An arginine-rich protein surface poses an awkward chemical problem: its charged side chains are flexible and already well solvated, so a binder has to repay the cost of displacing water. This site, on an HTH hxlR-type domain-containing protein from Actinomycetes, mixes such arginines with acidic and small nonpolar residues. A series of nanobody variants was ranked against it. All structures and outcomes were computed, so every binding effect is a prediction, not a measurement.

Target sequence: MRGERSYDDPCGIARALDLVGERWALLMVRELVFGPKRFTDLRRGLPGPSQNVLAQRLRELRRDGIVEQIRLGPPAATQAYRLTERGRGLEPILLELARWGSDLPITSGAELSTDALMFALRATYRPRTRSTRRVEYELQLEPDRFQVVLDGPEIQVARAAAVSPDAVITTSPPILRDLIYTGRPLDQAIADNLIMIEGNRRAIVRLIGSFRQPPLPIDPDASTLPRPNDGS

Starting nanobody: QLQLVESGGGLVQPGGSLRLSCEASGFEFPLGKMAWYRQAPGKQRELVAFIMSTGRTNYADSVKGRFTISRDNAKNTVYLQMNSLRPEDTAIYYCAKKVFDEDDNAVEYWGKGTPVTVSS

Computed backbone of the complex, before any changes:
């Protein structure tokens, strides 16, 4: 749907929102940060919108020069989508938005997509105060593979093989999320065959402990009870 | 005491071969990842090759097909077989290992190095 109304406001924020302010638009950009995807892969990473809504947002992002269609290599060329240079300019903005949003309580029980989880690592990374030595990991999250590098105050995350990994981790995105963000014990996950590791176990403990935890959920019972003096 | 000791360096003609050894002592068994680096005069130290505990290896582009890294876990020793040596391979070769301490901080250990000179 190209007929999206303008804010009719010349400020840069309003002009940006005219392009990417529709529901799902920035979340589609998030799903493309780590490389090209087929439409079916975008749907898997962002299951909330209907297929028609997702297709419409994709057409709008293409029309506005944020996303482009490409063909992925032989033997059977496959249609895929990737961020343009203009679209990649949204990445640092999304990262700051994710940092801001990561301080908000979790209210959804839905699973994170693999790319959303990887983006969350960038947003919640908390550098150590003593050691700044570079540590490199390969995360094998079949069919996905990611390189993660912790380097002092910086974290790098890419859909790629690690160059010289200190540890290789094979698991699923839900198990990785639990290990990092919900306190699942590493030793139990290994004993249950939910994670396979190669390399130094302490390097993996460091990875798991390098991220801010989400705040505690808001008490839902307080919102469902009548409140005295609610001001109504 | 944690220690890495390289040996096997020397002077060799172009096209020749050398085998470097790195013996690791004091580290917990089995040894994890081990790596060879080199530093030519006036240049920065560069990765040459690494080998994981599983036997997985990787090589710098400049040495692929000519160098082979291997390990002998019973002797806690890592080897670098260098074939078809060229004058640009002249450097001090270092064995290196990264470990993680009680606070999960990365700590690098380096040998003192073994010099390799490739010249007519």
């Amino acid at each position: 749907m190209r007929g999206e109304r303008s804010y009719d406001d010349p400020c840069g924020i309003a002009r940006a929102l005219d392009l990417v302010g529709e529901r799902w638009a920035l979340l589609m950009v998030r799903e493309l940060v780590f490389g090209p995807k087929r439409f079916t892969d975008l749907r898997r990473g962002l299951p909330g919108p209907s297929q028609n809504v997702l297709a419409q947002r994709l057409r709008e992002l293409r029309r506005d020069g944020i996303v482009e269609q490409i063909r992925l290599g032989p033997p059977a060329a496959t249609q895929a989508y990737r961020l343009t240079e203009r679209g990649r300019g949204l990445e640092p903005i999304l990262l700051e938005l994710a940092r801001w949003g990561s301080d908000l309580p979790i209210t959804s029980g839905a699973e994170l997509s693999t790319d959303a989880l990887m983006f969350a690592l960038r947003a919640t990374y908390r550098p150590r105060t003593r050691s700044t030595r570079r540590v490199e990991y390969e995360l094998q999250l079949e069919p996905d593979r990611f390189q993660v590098v912790l380097d002092g105050p910086e974290i790098q995350v890419a859909r790629a093989a690690a160059v010289s990994p200190d540890a290789v981790i094979t698991t699923s995105p839900p198990i990785l999320r639990d290990l990092i963000y919900t306190g699942r014990p590493l030793d139990q996950a290994i004993a249950d065959n939910l994670i396979m590791i190669e390399g130094n176990r302490r390097a993996i403990v460091r990875l798991i402990g390098s991220f801010r935890q989400p705040p505690l959920p808001i008490d839902p019972d307080a919102s469902t009870l009548p409140r005295p003096n609610d001001g109504s | 005491q944690l220690q890495l000791v390289e040996s096997g360096g020397g002077l060799v003609q172009p096209g020749g071969s050398l085998r470097l050894s790195c013996e690791a002592s004091g580290f917990e068994f089995p040894l994890g990842k081990m790596a060879w680096y080199r530093q030519a005069p006036g240049k920065q130290r560069e990765l040459v090759a690494f080998i994981m505990s599983t036997g997985r290896t990787n090589y710098a582009d400049s040495v692929k097909g000519r160098f082979t890294i291997s390990r002998d876990n019973a002797k806690n020793t890592v080897y670098l077989q260098m074939n078809s040596l060229r004058p640009e391979d002249t450097a001090i070769y270092y064995c290196a290992k990264k470990v993680f301490d009680e606070d999960d901080n990365a700590v690098e250990y380096w040998g003192k190095g073994t010099p390799v000179t490739v010249s007519s």

Numbering runs sequentially along each chain, not by an antibody scheme.

## Candidate 1: A106P

With A106P, the nanobody ended up binding better in the prediction. In CDR3, Ala106 had rested against target Arg133. Proline kept that contact, added a backbone hydrogen bond to it and reached target Val135, while nearby contacts shifted. Its ring may have helped by stiffening the loop and adding nonpolar surface. This became the current lead.

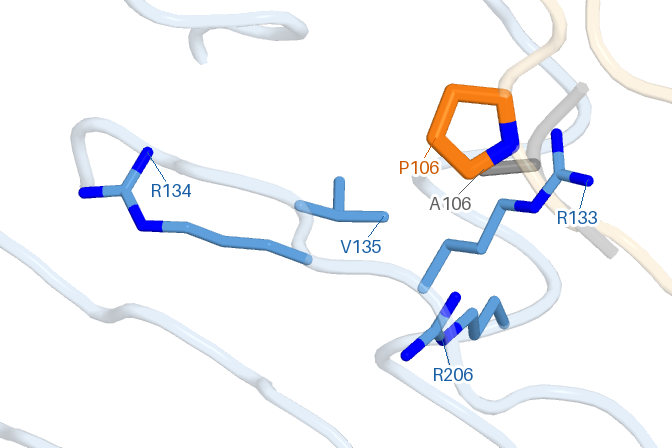
A106P beside target Arg133 and Val135, with the old side chain gray, the new one orange and target residues blue. In every panel, a dashed line is a polar contact in that particular model; the discussion ignores those that don't recur across predictions.

## Candidate 2: K33L, F100Y, N105H

Together, K33L, F100Y and N105H seemed to diminish predicted affinity sharply. In the lead, CDR1's Lys33 hydrogen-bonded to target Ser164 and Pro165, CDR3's Phe100 covered a patch around target Val135 and Ala203, and its neighbor Asn105 bonded to the target backbone at Arg130, Thr132 and Arg133. The variant had no reliable pose, and no single change could be blamed.

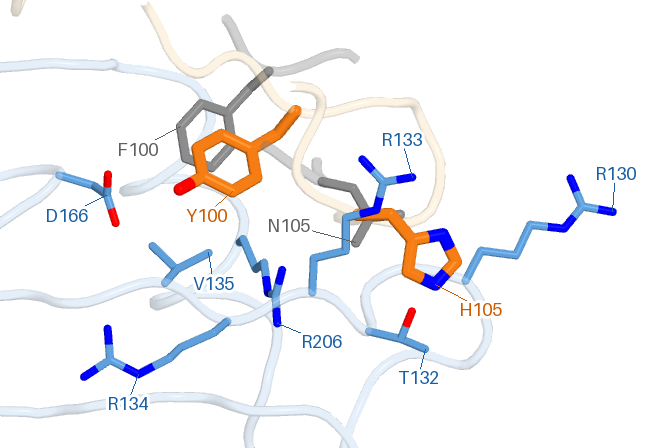
F100Y and N105H laid onto the earlier pose, near target Arg130, Arg133 and Val135.

## Candidate 3: D101F

The D101F change hurt modelled binding badly. Binder Asp101 had made only a backbone hydrogen bond to target Arg202, which phenylalanine could in principle keep. The contacts therefore did not explain why the variant could not be placed with confidence.

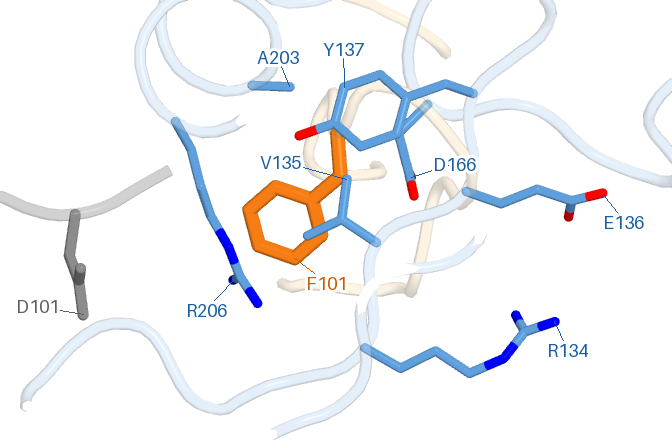
D101F laid onto the earlier pose, near target Val135, Tyr137 and Arg206.

## Candidate 4: G32E, K33R, F100L

For G32E, K33R and F100L, the predicted outcome was a large loss of affinity. Binder Gly32 had only grazed target Gly199 and Asn200. Glutamate added bulk and charge there, arginine reshaped the donor facing target Ser164, and leucine removed an aromatic ring. With no dependable structure, any of these could have mattered.

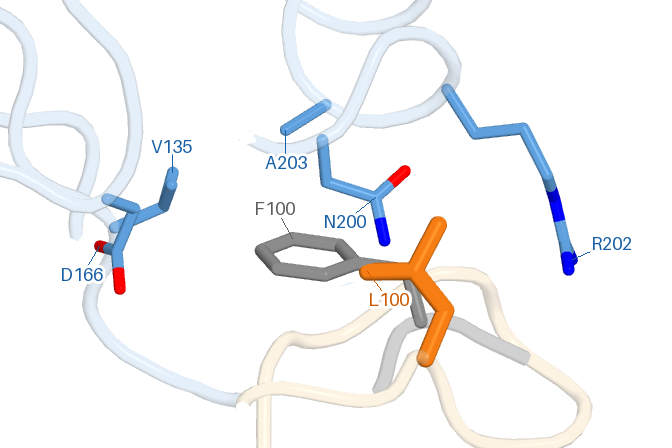
F100L with target Val135, Asn200 and Ala203.

## Candidate 5: K33Y, M52S, K98Y

The computed affinity of the K33Y, M52S and K98Y variant was far lower than the current lead's. CDR2's Met52 had leaned on target Glu198, and CDR3's Lys98 had formed a salt bridge with target Asp166. Removing both lysines near that acidic residue may have been costly, but the pose was too uncertain to tell.

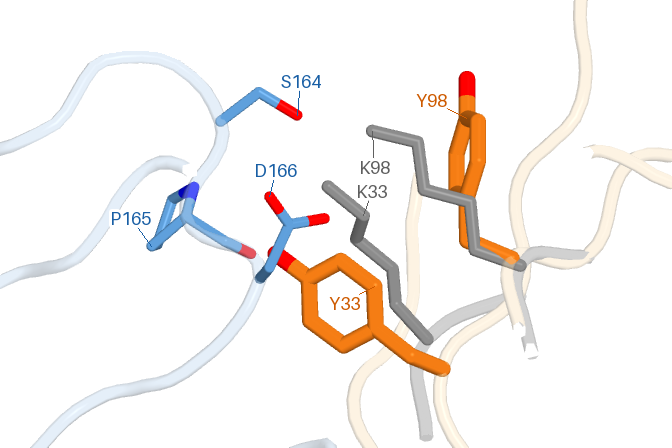
K33Y and K98Y laid onto the earlier pose, near target Ser164, Pro165 and Asp166.

## Candidate 6: P106E

For the binder carrying P106E, predicted association was strongly disfavored relative to the current lead. Pro106 had sat against target Arg133 and Val135, whereas glutamate gave no settled pose. An acid might look attractive beside arginines, but proline's shape apparently mattered more.

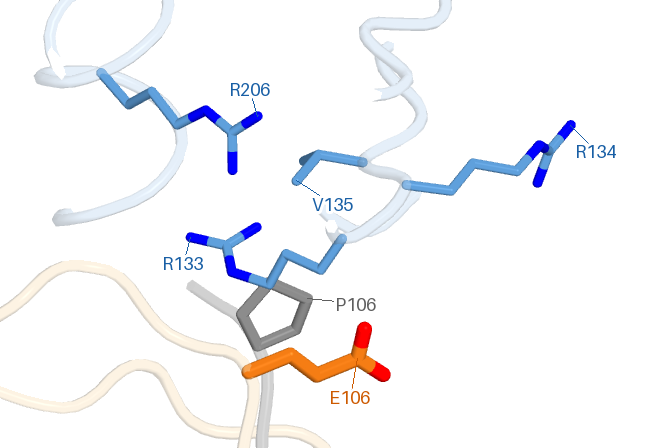
P106E with target Arg133, Val135 and Arg206.

## Candidate 7: F100P

As for F100P, the binder ended up binding far worse in the model. Phe100 had touched target Val135, Asp166, Asn200, Arg202 and Ala203, and no trustworthy complex emerged without it. Proline probably could not span that patch, and may also have bent the loop.

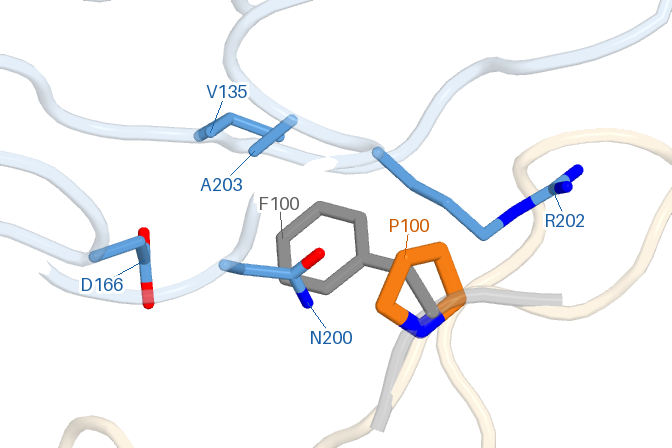
F100P with target Val135, Asp166 and Arg202.

## Candidate 8: F100T

F100T seemed to diminish predicted affinity greatly, again leaving the binder's placement unresolved. Threonine lacks proline's backbone restriction, so the simplest reading was that both were too small to replace the phenyl ring.

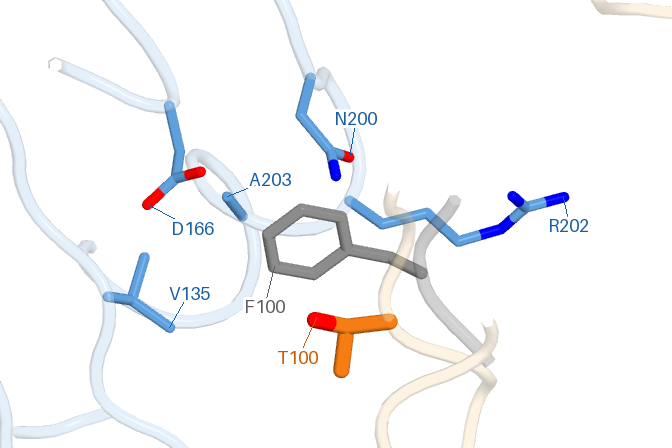
F100T with target Val135, Asn200 and Ala203.

## Candidate 9: F100H, D104W, N105T

The F100H, D104W and N105T changes hurt predicted binding severely, with no clear pose. In the lead, binder Asp104 formed salt bridges with target Arg128 and Arg202, which tryptophan cannot do. Its loss could not be separated from the smaller ring at 100 or the altered hydrogen bonding group at 105.

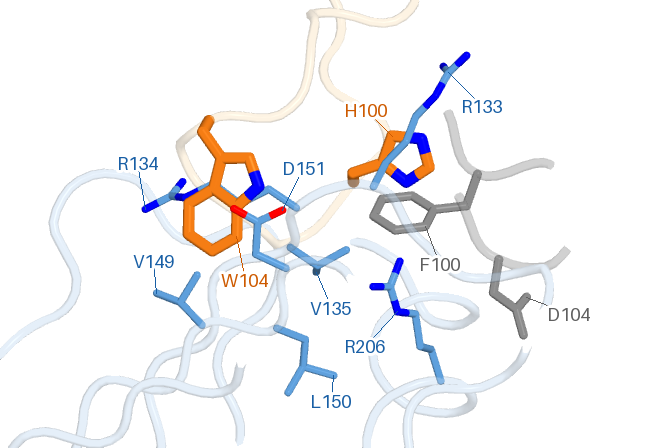
D104W and F100H laid onto the earlier pose, near target Arg133, Val135 and Arg206.

## Candidate 10: K33S, T54S, F100W

For K33S, T54S and F100W, the prediction was a large gain of affinity. Trp100 covered the same target residues as phenylalanine, Ser54 kept threonine's hydrogen bond to target Glu198, and Ser33 made no lasting contact. In CDR2, Met52 and Arg56 now reached target Val168, and Asn58 bonded to the backbone of target Val163.

The larger ring may have filled its patch better, or the smaller serines may have let CDR2 settle closer. None was tested alone, and all three were carried forward in the current lead.

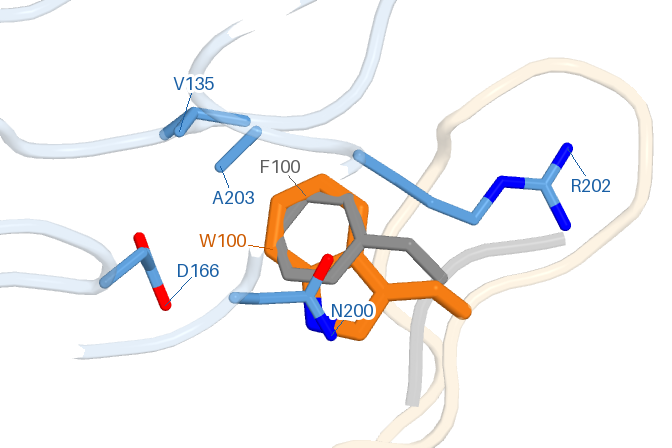
F100W with target Val135, Asp166, Asn200, Arg202 and Ala203.

## Candidate 11: N58L

The N58L variant's modelled affinity was much lower than the current lead's. Leucine touched target Pro165 but gave up asparagine's hydrogen bond to the backbone of target Val163. Nonpolar contact was apparently a poor substitute for that directional bond.

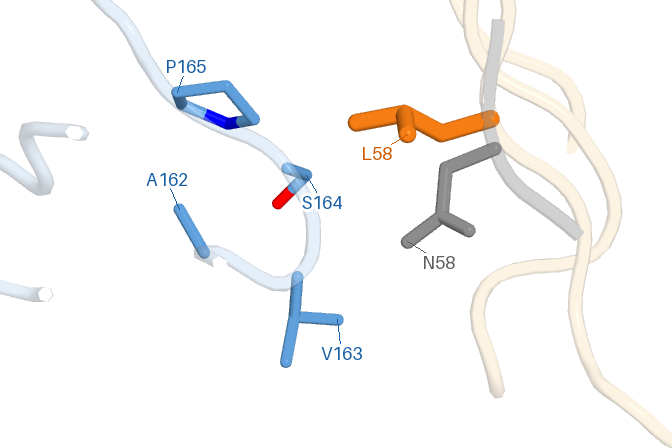
N58L with target Val163, Ser164 and Pro165.

## Candidate 12: W100I, N105G, P106D

With W100I, N105G and P106D, computed association was heavily disfavored relative to the current lead. Ile100 stayed on its patch but lost target Arg202, and Gly105 lost asparagine's hydrogen bonds. Asp106 gained a salt bridge to target Arg206 and a backbone bond to Arg133, but left Val135. Binder Arg56 also lost its target contacts. The new bonds evidently did not offset these combined losses.

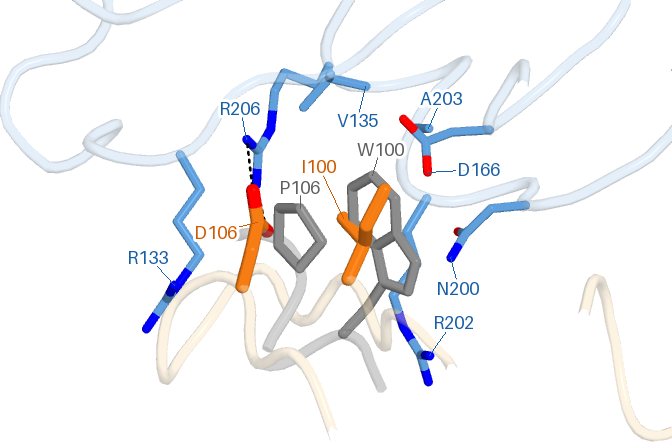
W100I and P106D with target Arg133, Val135, Arg202 and Arg206.

## Candidate 13: F50R, R56S, D103Y

Given F50R, R56S and D103Y, the binder was expected to bind far worse, and its position was uncertain. Binder Phe50 had lain against target Ser164 and Pro165, while binder Arg56 and Asp103 had paired with target Glu198 and Arg130, respectively. Removing complementary charges and an aromatic contact together plausibly explained the decline.

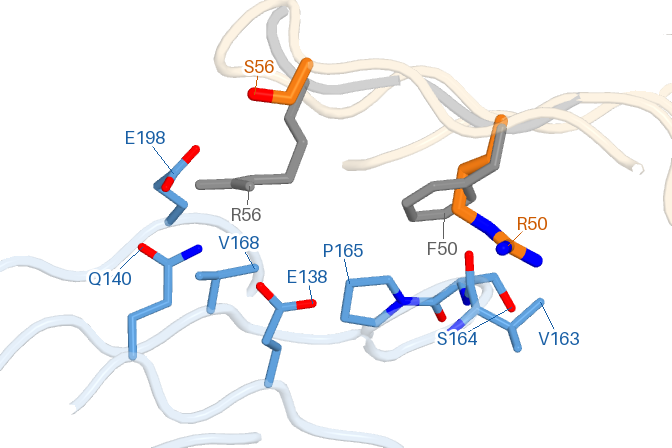
F50R and R56S laid onto the earlier pose, near target Pro165, Val168 and Glu198.

## Candidate 14: M52H, W100Q, N105D

M52H, W100Q and N105D seemed to cut predicted affinity steeply, leaving no convincing complex. Polar residues replaced the methionine on target Val168 and the tryptophan on target Val135. Aspartate also lacks the amide donor that binder Asn105 could offer the target backbone. Each change's share remained unknown.

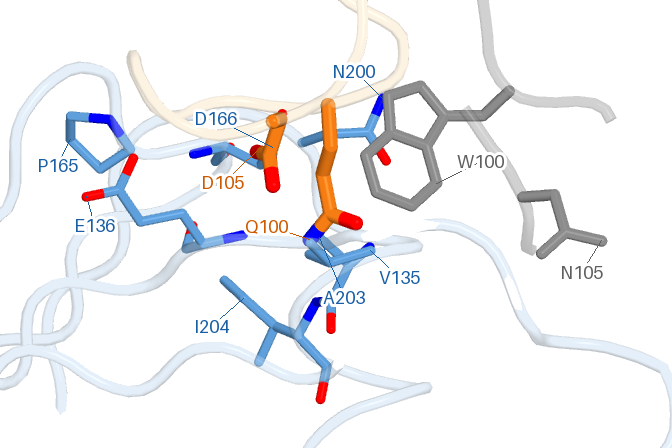
W100Q and N105D laid onto the earlier pose, near target Val135, Asp166 and Ala203.

## What this target wants

The best design was candidate 10, carrying K33S, T54S, F100W and A106P. It was predicted to bind far better than the start, with a confidently modelled interface.

Final nanobody: QLQLVESGGGLVQPGGSLRLSCEASGFEFPLGSMAWYRQAPGKQRELVAFIMSSGRTNYADSVKGRFTISRDNAKNTVYLQMNSLRPEDTAIYYCAKKVWDEDDNPVEYWGKGTPVTVSS

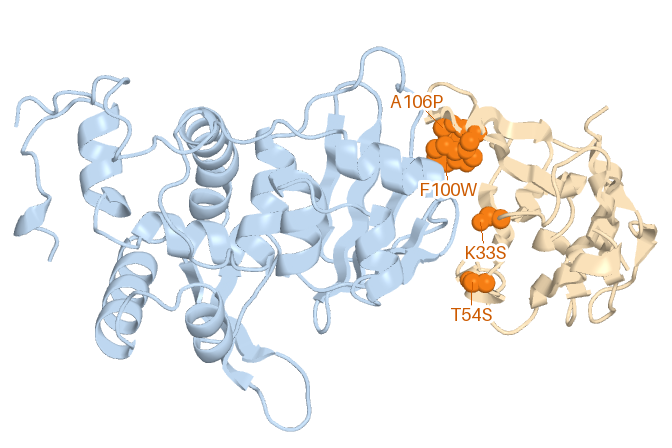
The final complex, with the target pale blue, the binder pale orange and side chains that differ from the start as orange spheres.

In CDR3, the predictions favored a large aromatic residue at 100 over target Val135 and Ala203, and proline at 106 against target Arg133 and Val135. Around these, the best design matched charges: binder Asp103 with target Arg130, Asp104 with target Arg128 and Arg202, and Lys98 with target Asp166. Binder Asn105 bonded to the target backbone.

In CDR2, they favored a hydrogen-bonding asparagine at 58. Binder Phe50 and Met52 supplied nonpolar contact, while Ser54 and Arg56 engaged target Glu198.

The predictions argued against small residues at binder position 100, phenylalanine at 101, leucine at 58, and trading the proline at 106 for an acid simply because arginines lie nearby.